# Designing a minibinder for the DNA polymerase V autoproteolytic subunit

How can a small helical protein hold a surface that is greasy in one place and polar right beside it? This site sets nonpolar side chains on strands next to loops rich in charges and backbone hydrogen-bonding groups. A binder has to cover the former without burying the latter unpartnered.

The target is the autoproteolytic subunit of the translesion, error-prone DNA polymerase V from Spirosoma: MIDSLDPIPAENIFRLDPKRRQAIPYFSAQVQAGFPSPADNIIETSLNLQDLCVAHPDCTYFVKATGESMLGDYIFPGSILVVDSAIPIEMGNVVVCWLNGDCCVKRFLRVGKMIILEPSNENYSPIYVHKDRDTFRVLGVVTYVVSKPPRYVRPD

The starting binder has 92 residues: NEDEYDKIIEKFREIIRKLVKEMKKEKKAAKKYRKNGRGKEKAKRFKKKFRRKLRRIAYKFIEELAEAGMESDEAIKFADKMAKEAYKKLFE

A model of the two together, with the target as the first chain:
Amino acid sequence: MIDSLDPIPAENIFRLDPKRRQAIPYFSAQVQAGFPSPADNIIETSLNLQDLCVAHPDCTYFVKATGESMLGDYIFPGSILVVDSAIPIEMGNVVVCWLNGDCCVKRFLRVGKMIILEPSNENYSPIYVHKDRDTFRVLGVVTYVVSKPPRYVRPD
Amino acid sequence: NEDEYDKIIEKFREIIRKLVKEMKKEKKAAKKYRKNGRGKEKAKRFKKKFRRKLRRIAYKFIEELAEAGMESDEAIKFADKMAKEAYKKLFE
Repeated sequence: MIDSLDPIPAENIFRLDPKRRQAIPYFSAQVQAGFPSPADNIIETSLNLQDLCVAHPDCTYFVKATGESMLGDYIFPGSILVVDSAIPIEMGNVVVCWLNGDCCVKRFLRVGKMIILEPSNENYSPIYVHKDRDTFRVLGVVTYVVSKPPRYVRPD
Repeated sequence: NEDEYDKIIEKFREIIRKLVKEMKKEKKAAKKYRKNGRGKEKAKRFKKKFRRKLRRIAYKFIEELAEAGMESDEAIKFADKMAKEAYKKLFE
């Protein structure tokens, strides 16, 4: 079992810039596996990625994830987390938080009076937050994850 | 109090005993149907399934001990020890 927070360095935390927006072409049709048809995909509108992913621009951060503790929720090293600080924290949310000066991404659980930061990787141990001795603060709830697909080149 | 802790401990020992018995049956059944070359991958998935189930039981065990007044670090240690013993029973 791995007892690491997989801490996120401070330089991986970014504030949303609400003044910079780019409209991205939007395909309105469902893409079928294996046989996409360009004739079935009509580009009629554009979509700002901020409008799609960001509900509260003044309360949103981008956070670049580190480590492998959240692989089961498809958060890979280098994934960009959309973190919304305006959303009330609920049981089961994935959160970015500080624990004793370290920033991390984990699943937020409550067991009695104890907060548990649960990894999404069975090789990692849960982290138990003790209110009487730990300093703990949630930055926000992770609402979207942006990940580059891995490049896989099959050897011949 | 100690009597309440003992009741909770015995409750969760029984829950874990039932889980280990159930998983042993599943392990035995999986061996019976292993005809492809993917035994290593299936063994990994089985271990992950068991660890996940143990973790959920451990959280409830910690919660009940803490609600009964046990100090949180002590409850965590107790639950961790019980989970490790269960893992050993299934795989050793």

Every structure and binding effect here comes from computation, so each is a plausible estimate that no experiment has checked.

The binder meets the target with helices 2 and 3. Each variant is compared with the parent, meaning the best design up to that point. Replacements are always in the binder.

## Y59M

Would Y59M tighten or loosen the predicted grip on the target? Loosen it greatly. Y59, on helix 2, lies against the target's L109, I116, E118, P126 and Y128, and hydrogen bonds to E118. With methionine, no reliable complex emerges. Tyrosine probably suits this mixed patch because it offers both a broad nonpolar face and a hydroxyl, and methionine has neither.

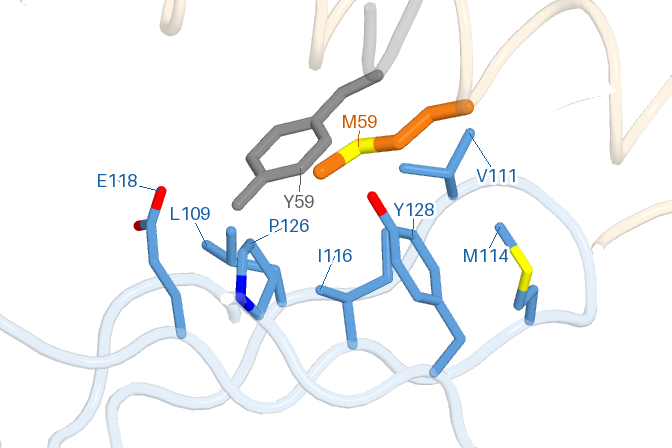
Y59M, with the old side chain in gray, the new one in orange, and target residues including L109, I116, E118 and Y128 in blue. The close-ups each come from a single predicted structure, whose polar contacts are dashed; the text goes by what most predictions agree on, which may be fewer bonds.

## R52E, R55K and E63F

Could R52E, R55K and E63F give the binder a tighter hold? No, the modelled hold is looser. All sit on helix 2. Position 52 loses its salt bridge to the target's E122 and now carries a like charge. Position 55 trades a backbone hydrogen bond to target Y124 and contact with P126 for a salt bridge to E118. F63 keeps touching target V111 and adds G112. The new contacts apparently fail to repay the losses, though no single replacement can be blamed.

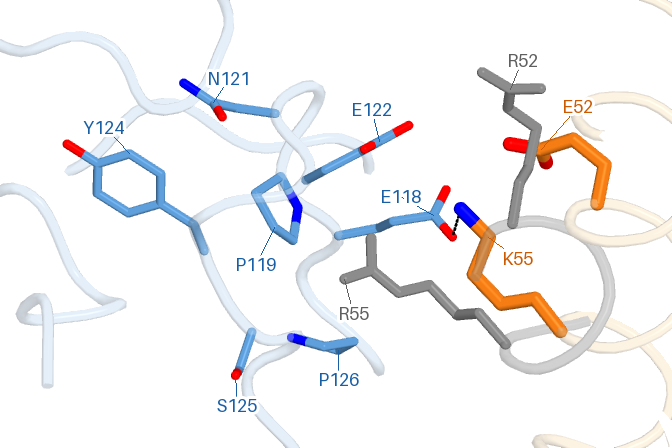
R52E and R55K near target E118, E122, Y124 and P126.

## R55V

Does the R55V variant outperform the parent in predicted binding? No, it underperforms badly. R55 reaches across the target's P126 to the backbone of Y124, whereas valine leaves the binder without a credible placement. Its short side chain can neither span that distance nor donate a hydrogen bond.

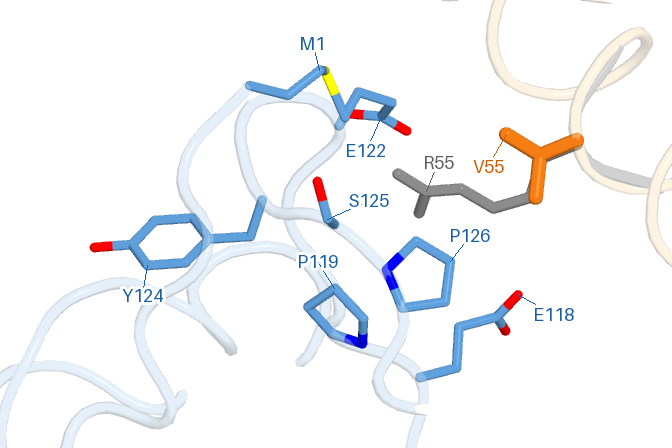
R55V overlaid on the parent's pose, near target E118, Y124 and P126.

## R55L

Should the R55L variant be considered a downgrade from the parent? Yes, a steep one by prediction. Leucine is longer than valine and might in principle cover the target's P126, yet the complex is again uncertain. This suggests that the loop needs arginine's polar tip, and that nonpolar contact alone cannot stand in for it.

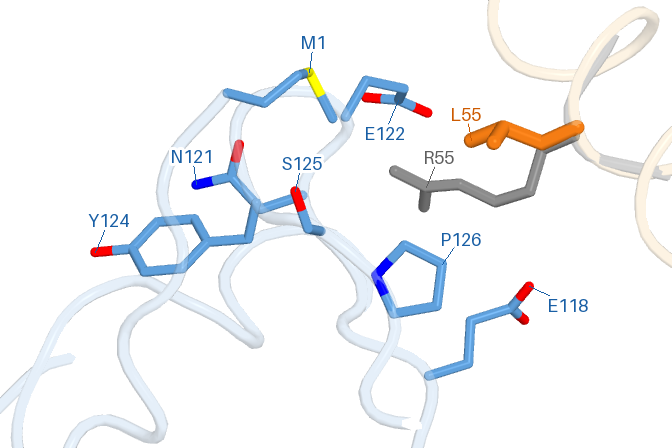
R55L overlaid on the parent's pose, beside target N121, Y124 and P126.

## I76Y

Does I76Y leave binding unchanged? No, computed binding drops sharply. I76, on helix 3, nestles against the target's M114 and Y128. Tyrosine yields no dependable binding arrangement, perhaps because its large, rigid ring cannot fit the space that isoleucine occupies.

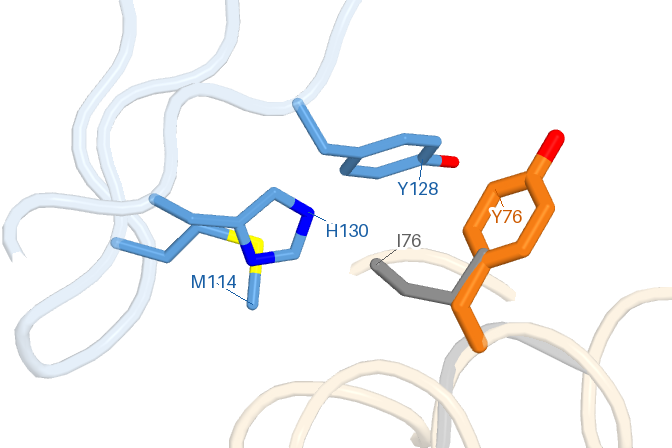
I76Y overlaid on the parent's pose, with target M114, Y128 and H130.

## K27Y, A66Q and Y87E

Would K27Y, A66Q and Y87E tighten or loosen the grip? Tighten it, according to the prediction. Positions 27, on helix 1, and 87, on helix 3, have no lasting target contact before or after. On helix 2, Q66 just grazes the target's V111 and M114, which alanine does not reach. Elsewhere, binder R51 gains a hydrogen bond to target N123, and R55 gains one to the backbone of P119. The binder may be settling in better, but the credit cannot be divided. This variant becomes the parent.

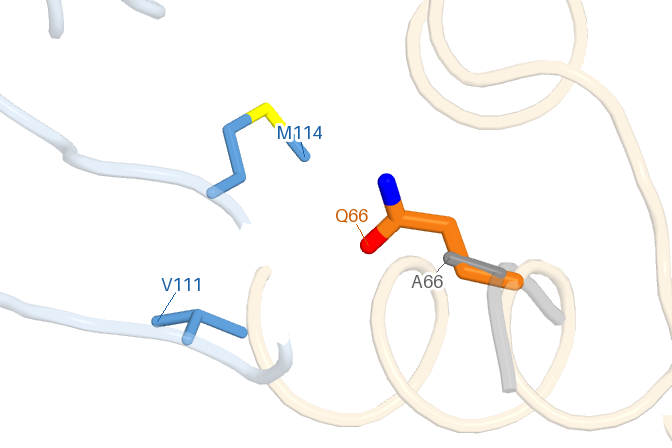
A66Q beside target V111 and M114.

## S72E

Could S72E give the binder a tighter hold? No, the expected hold is far looser. S72, on helix 3, only brushes the target's M114 and H130, yet with glutamate the binder finds no convincing position. A longer, charged group may crowd this spot or lose water there without finding a partner. Light contact need not mean spare room.

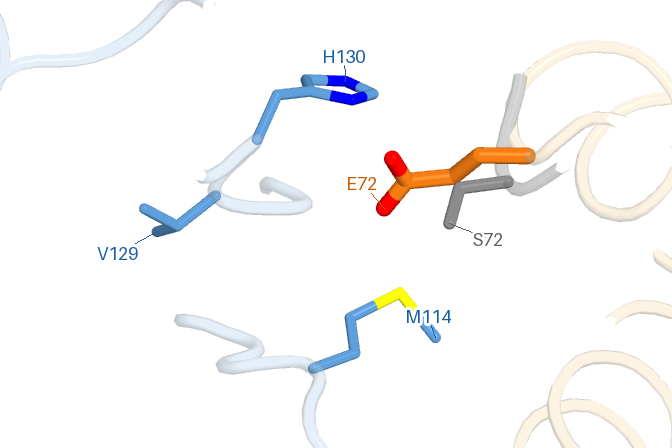
S72E near target M114, V129 and H130.

## I76V

Does the I76V variant outperform the parent? No, they are predicted to perform alike. Valine has one carbon fewer but preserves the contacts with the target's M114 and Y128. A compact, branched nonpolar group seems sufficient here. The parent keeps I76.

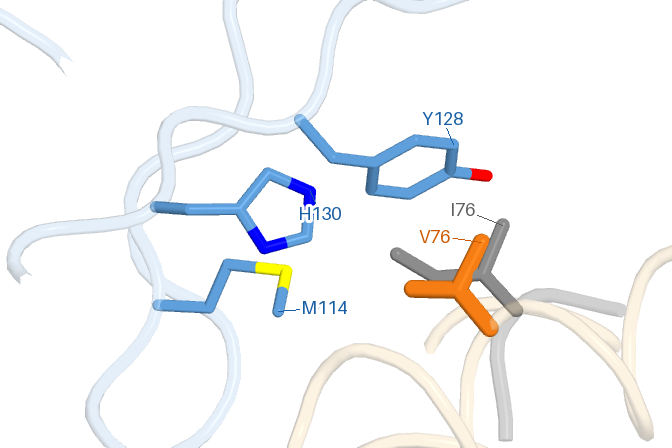
I76V against target M114, Y128 and H130.

## E63Q

Is the E63Q variant a downgrade from the parent? No, it is essentially a lateral move in modelled binding. Glutamate and glutamine both rest on the target's V111 and G112. They share a shape and differ in charge, so the charge probably matters little. E63 stays.

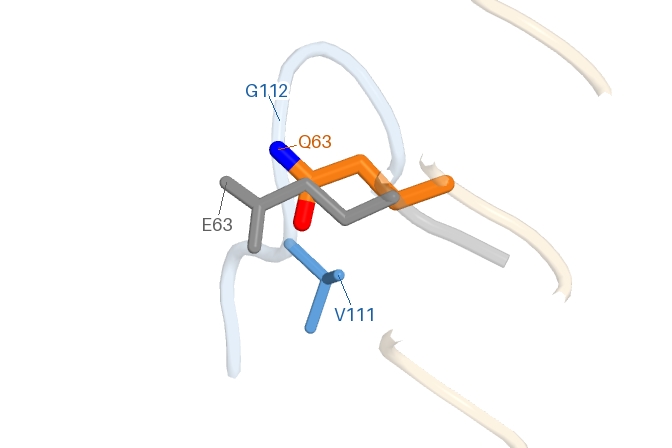
E63Q next to target V111 and G112.

## R51V

Does R51V leave binding unchanged? No, predicted binding rises substantially. R51, on helix 2, leans on the target's E122 and hydrogen bonds to N123. Valine keeps only the E122 contact, but binder K47 now touches E122 and takes over the bond to N123, while R55 settles against target P119. The smaller side chain may let its neighbors approach the loop more closely. The parent now carries V51.

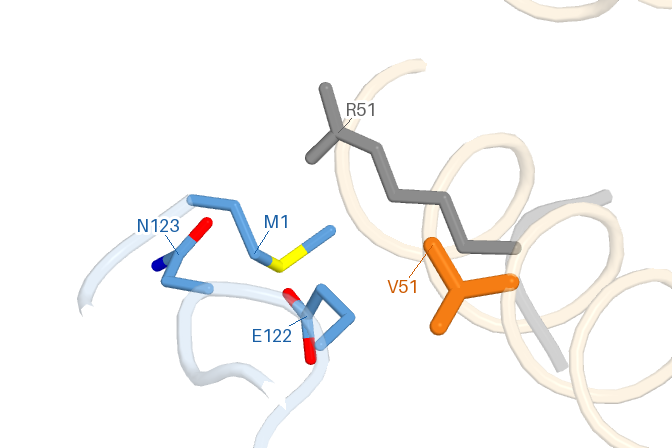
R51V with target M1, E122 and N123.

## A75V

Would A75V tighten or loosen the computed grip? Tighten it. A75, on helix 3, makes no persistent target contact, while valine reaches M114, plausibly filling a gap beside that nonpolar side chain. Nearby, binder I62 shifts from target M114 to V111, binder E63 leaves V111, and Q66 gains hydrogen bonds to the backbone of target V111 and K113. This replacement is carried forward too.

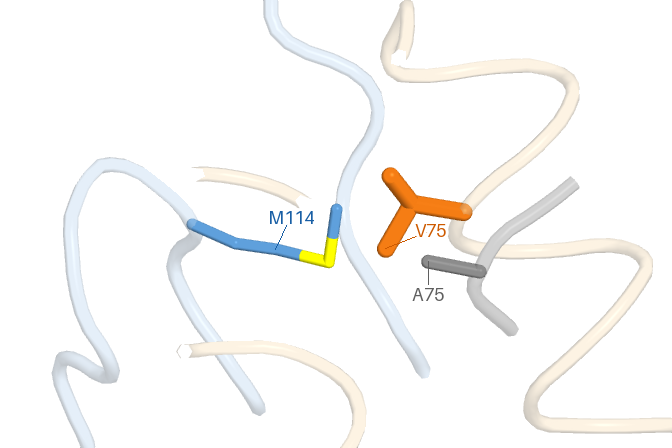
A75V beside target M114.

## R55Q, I62R and E87R

Could R55Q, I62R and E87R give the binder a tighter hold? No, a much looser one is predicted. In the parent, R55 hydrogen bonds to the target backbone at P119, N121 and Y124, I62 covers target V111 and Y128, and E87 touches target M1. The variant has no trustworthy bound structure. Shortening residue 55 and putting a charge on the nonpolar patch are both plausible causes, but the effects cannot be separated.

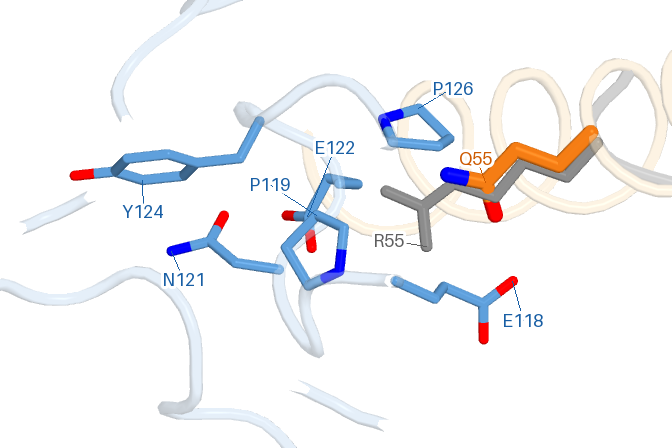
R55Q overlaid on the parent's pose, near target P119, N121 and Y124.

## R55Y, Q66N and A79F

Does the variant with R55Y, Q66N and A79F outperform the parent? No, it falls far behind in predicted binding, and how it would sit is unclear. Tyrosine lacks arginine's array of hydrogen-bond donors. Asparagine may be too short for the bonds Q66 makes to the target backbone at V111, K113 and M114. Phenylalanine adds bulk where A79, on helix 3, already meets target Y128. Any of these could contribute.

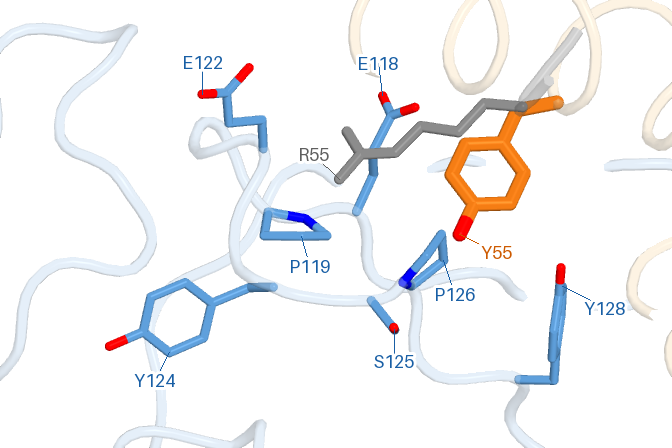
R55Y near target E118, P119, Y124 and P126.

## K49R

Should the K49R variant count as a downgrade? No, predicted binding stays about level. Neither side chain at this helix 2 position keeps contact with the target, and both are positive, so the interface has little to notice. The parent retains K49.

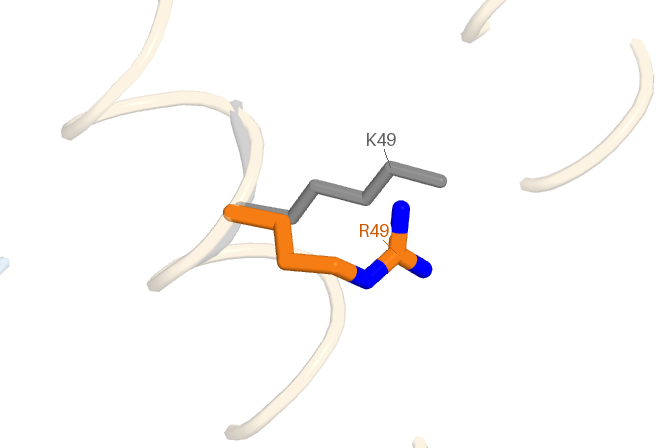
K49R, with no target residue close enough to be drawn.

## K47N, K48N and V51Y

Do K47N, K48N and V51Y leave binding unchanged? No, modelled binding falls a long way. Position 47 gives up the target's E122 and now only skims N123. N48 keeps lysine's contact with E122 and adds a hydrogen bond to N123, while Y51 touches target M1 and E122 as valine does. Binder R55 gains a salt bridge to target E118 but comes away from P119. Lost positive charge near E122 or renewed bulk at 51 could be responsible, though neither is isolated here.

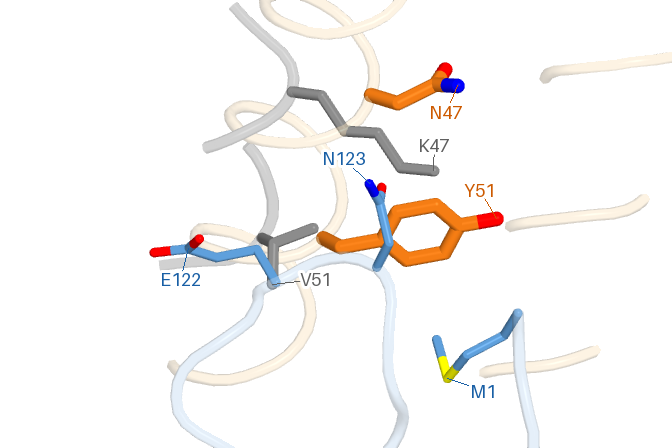
V51Y and K47N around target M1, E122 and N123.

## K48G

Would K48G tighten or loosen the expected grip? Loosen it. K48 lies along the target's E122, which glycine hardly reaches. Farther off, binder S72 loses contact with target H130, and binder A79 with target Y128. Glycine removes a complementary charge and tends to destabilize helices, and either effect might unsettle the fit.

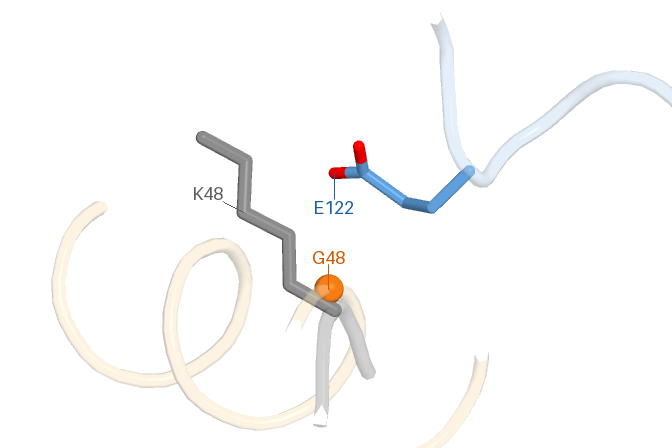
K48G beside target E122.

## I76R

Could I76R give the binder a tighter hold? No, the computed hold is looser. Arginine still touches the target's Y128 and adds a hydrogen bond to its backbone, but abandons isoleucine's contacts with M114 and H130. Binder A79 also loses target Y128. Arginine may bend out of the way more readily than tyrosine, but its new bond seems a poor trade for compact nonpolar contact.

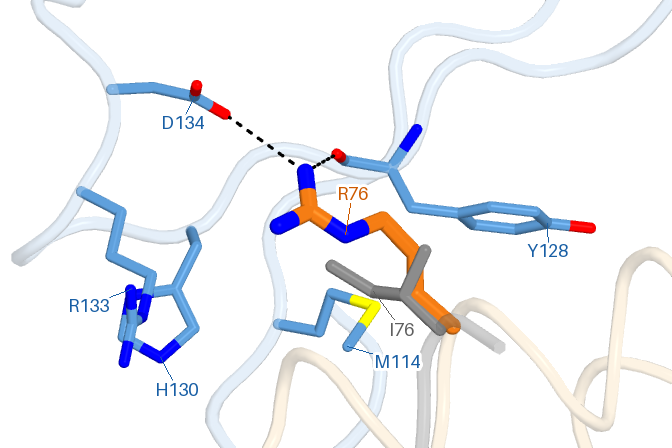
I76R among target M114, Y128, H130 and R133.

## K47R

Does the K47R variant outperform the parent? No, their predicted binding is much the same. Arginine reproduces lysine's contact with the target's E122 and its hydrogen bond to N123, suggesting that either long, positive side chain serves. K47 stays.

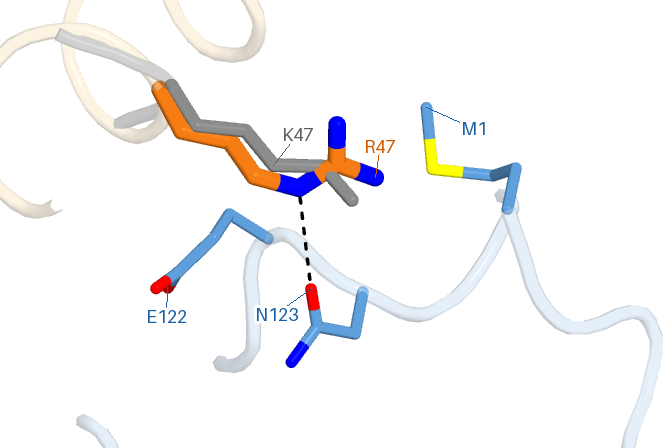
K47R near target M1, E122 and N123.

## What the target asks of a binder

The best design carries K27Y, R51V, A66Q, A75V and Y87E. It is predicted to bind far better than the starting design, through a confidently modelled interface.

Its sequence is: NEDEYDKIIEKFREIIRKLVKEMKKEYKAAKKYRKNGRGKEKAKRFKKKFVRKLRRIAYKFIEELQEAGMESDEVIKFADKMAKEAEKKLFE

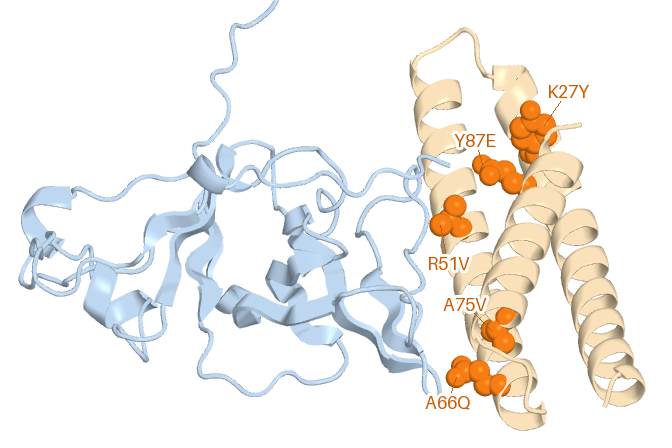
The final complex, with the target in pale blue, the binder in pale orange, and side chains that differ from the start as orange spheres.

On helix 2, the predictions favor tyrosine at 59, covering the target's nonpolar strand residues while bonding to E118, and arginine at 55, bonding to the loop backbone at P119, N121 and Y124. Every variant that replaces either fares worse. Around target E122 and N123, they favor a compact valine at 51, with lysine or arginine at 47 and lysine at 48.

Around target V111, M114 and Y128, the predictions favor modest nonpolar side chains: valine at 75 and isoleucine or valine at 76. Binder I62 and A79 also cover this patch, Q66 bonds to the adjoining backbone, and D73 pairs with target H130 and R133, although none of these is tested alone. Positions 49 and 63 tolerate conservative replacements.

The predictions argue against nonpolar residues at 55, methionine at 59, glutamate at 72, tyrosine or arginine at 76, and glycine at 48. Overall, they favor a snug fit on the nonpolar patch, bordered by long polar side chains that reach the target's loops.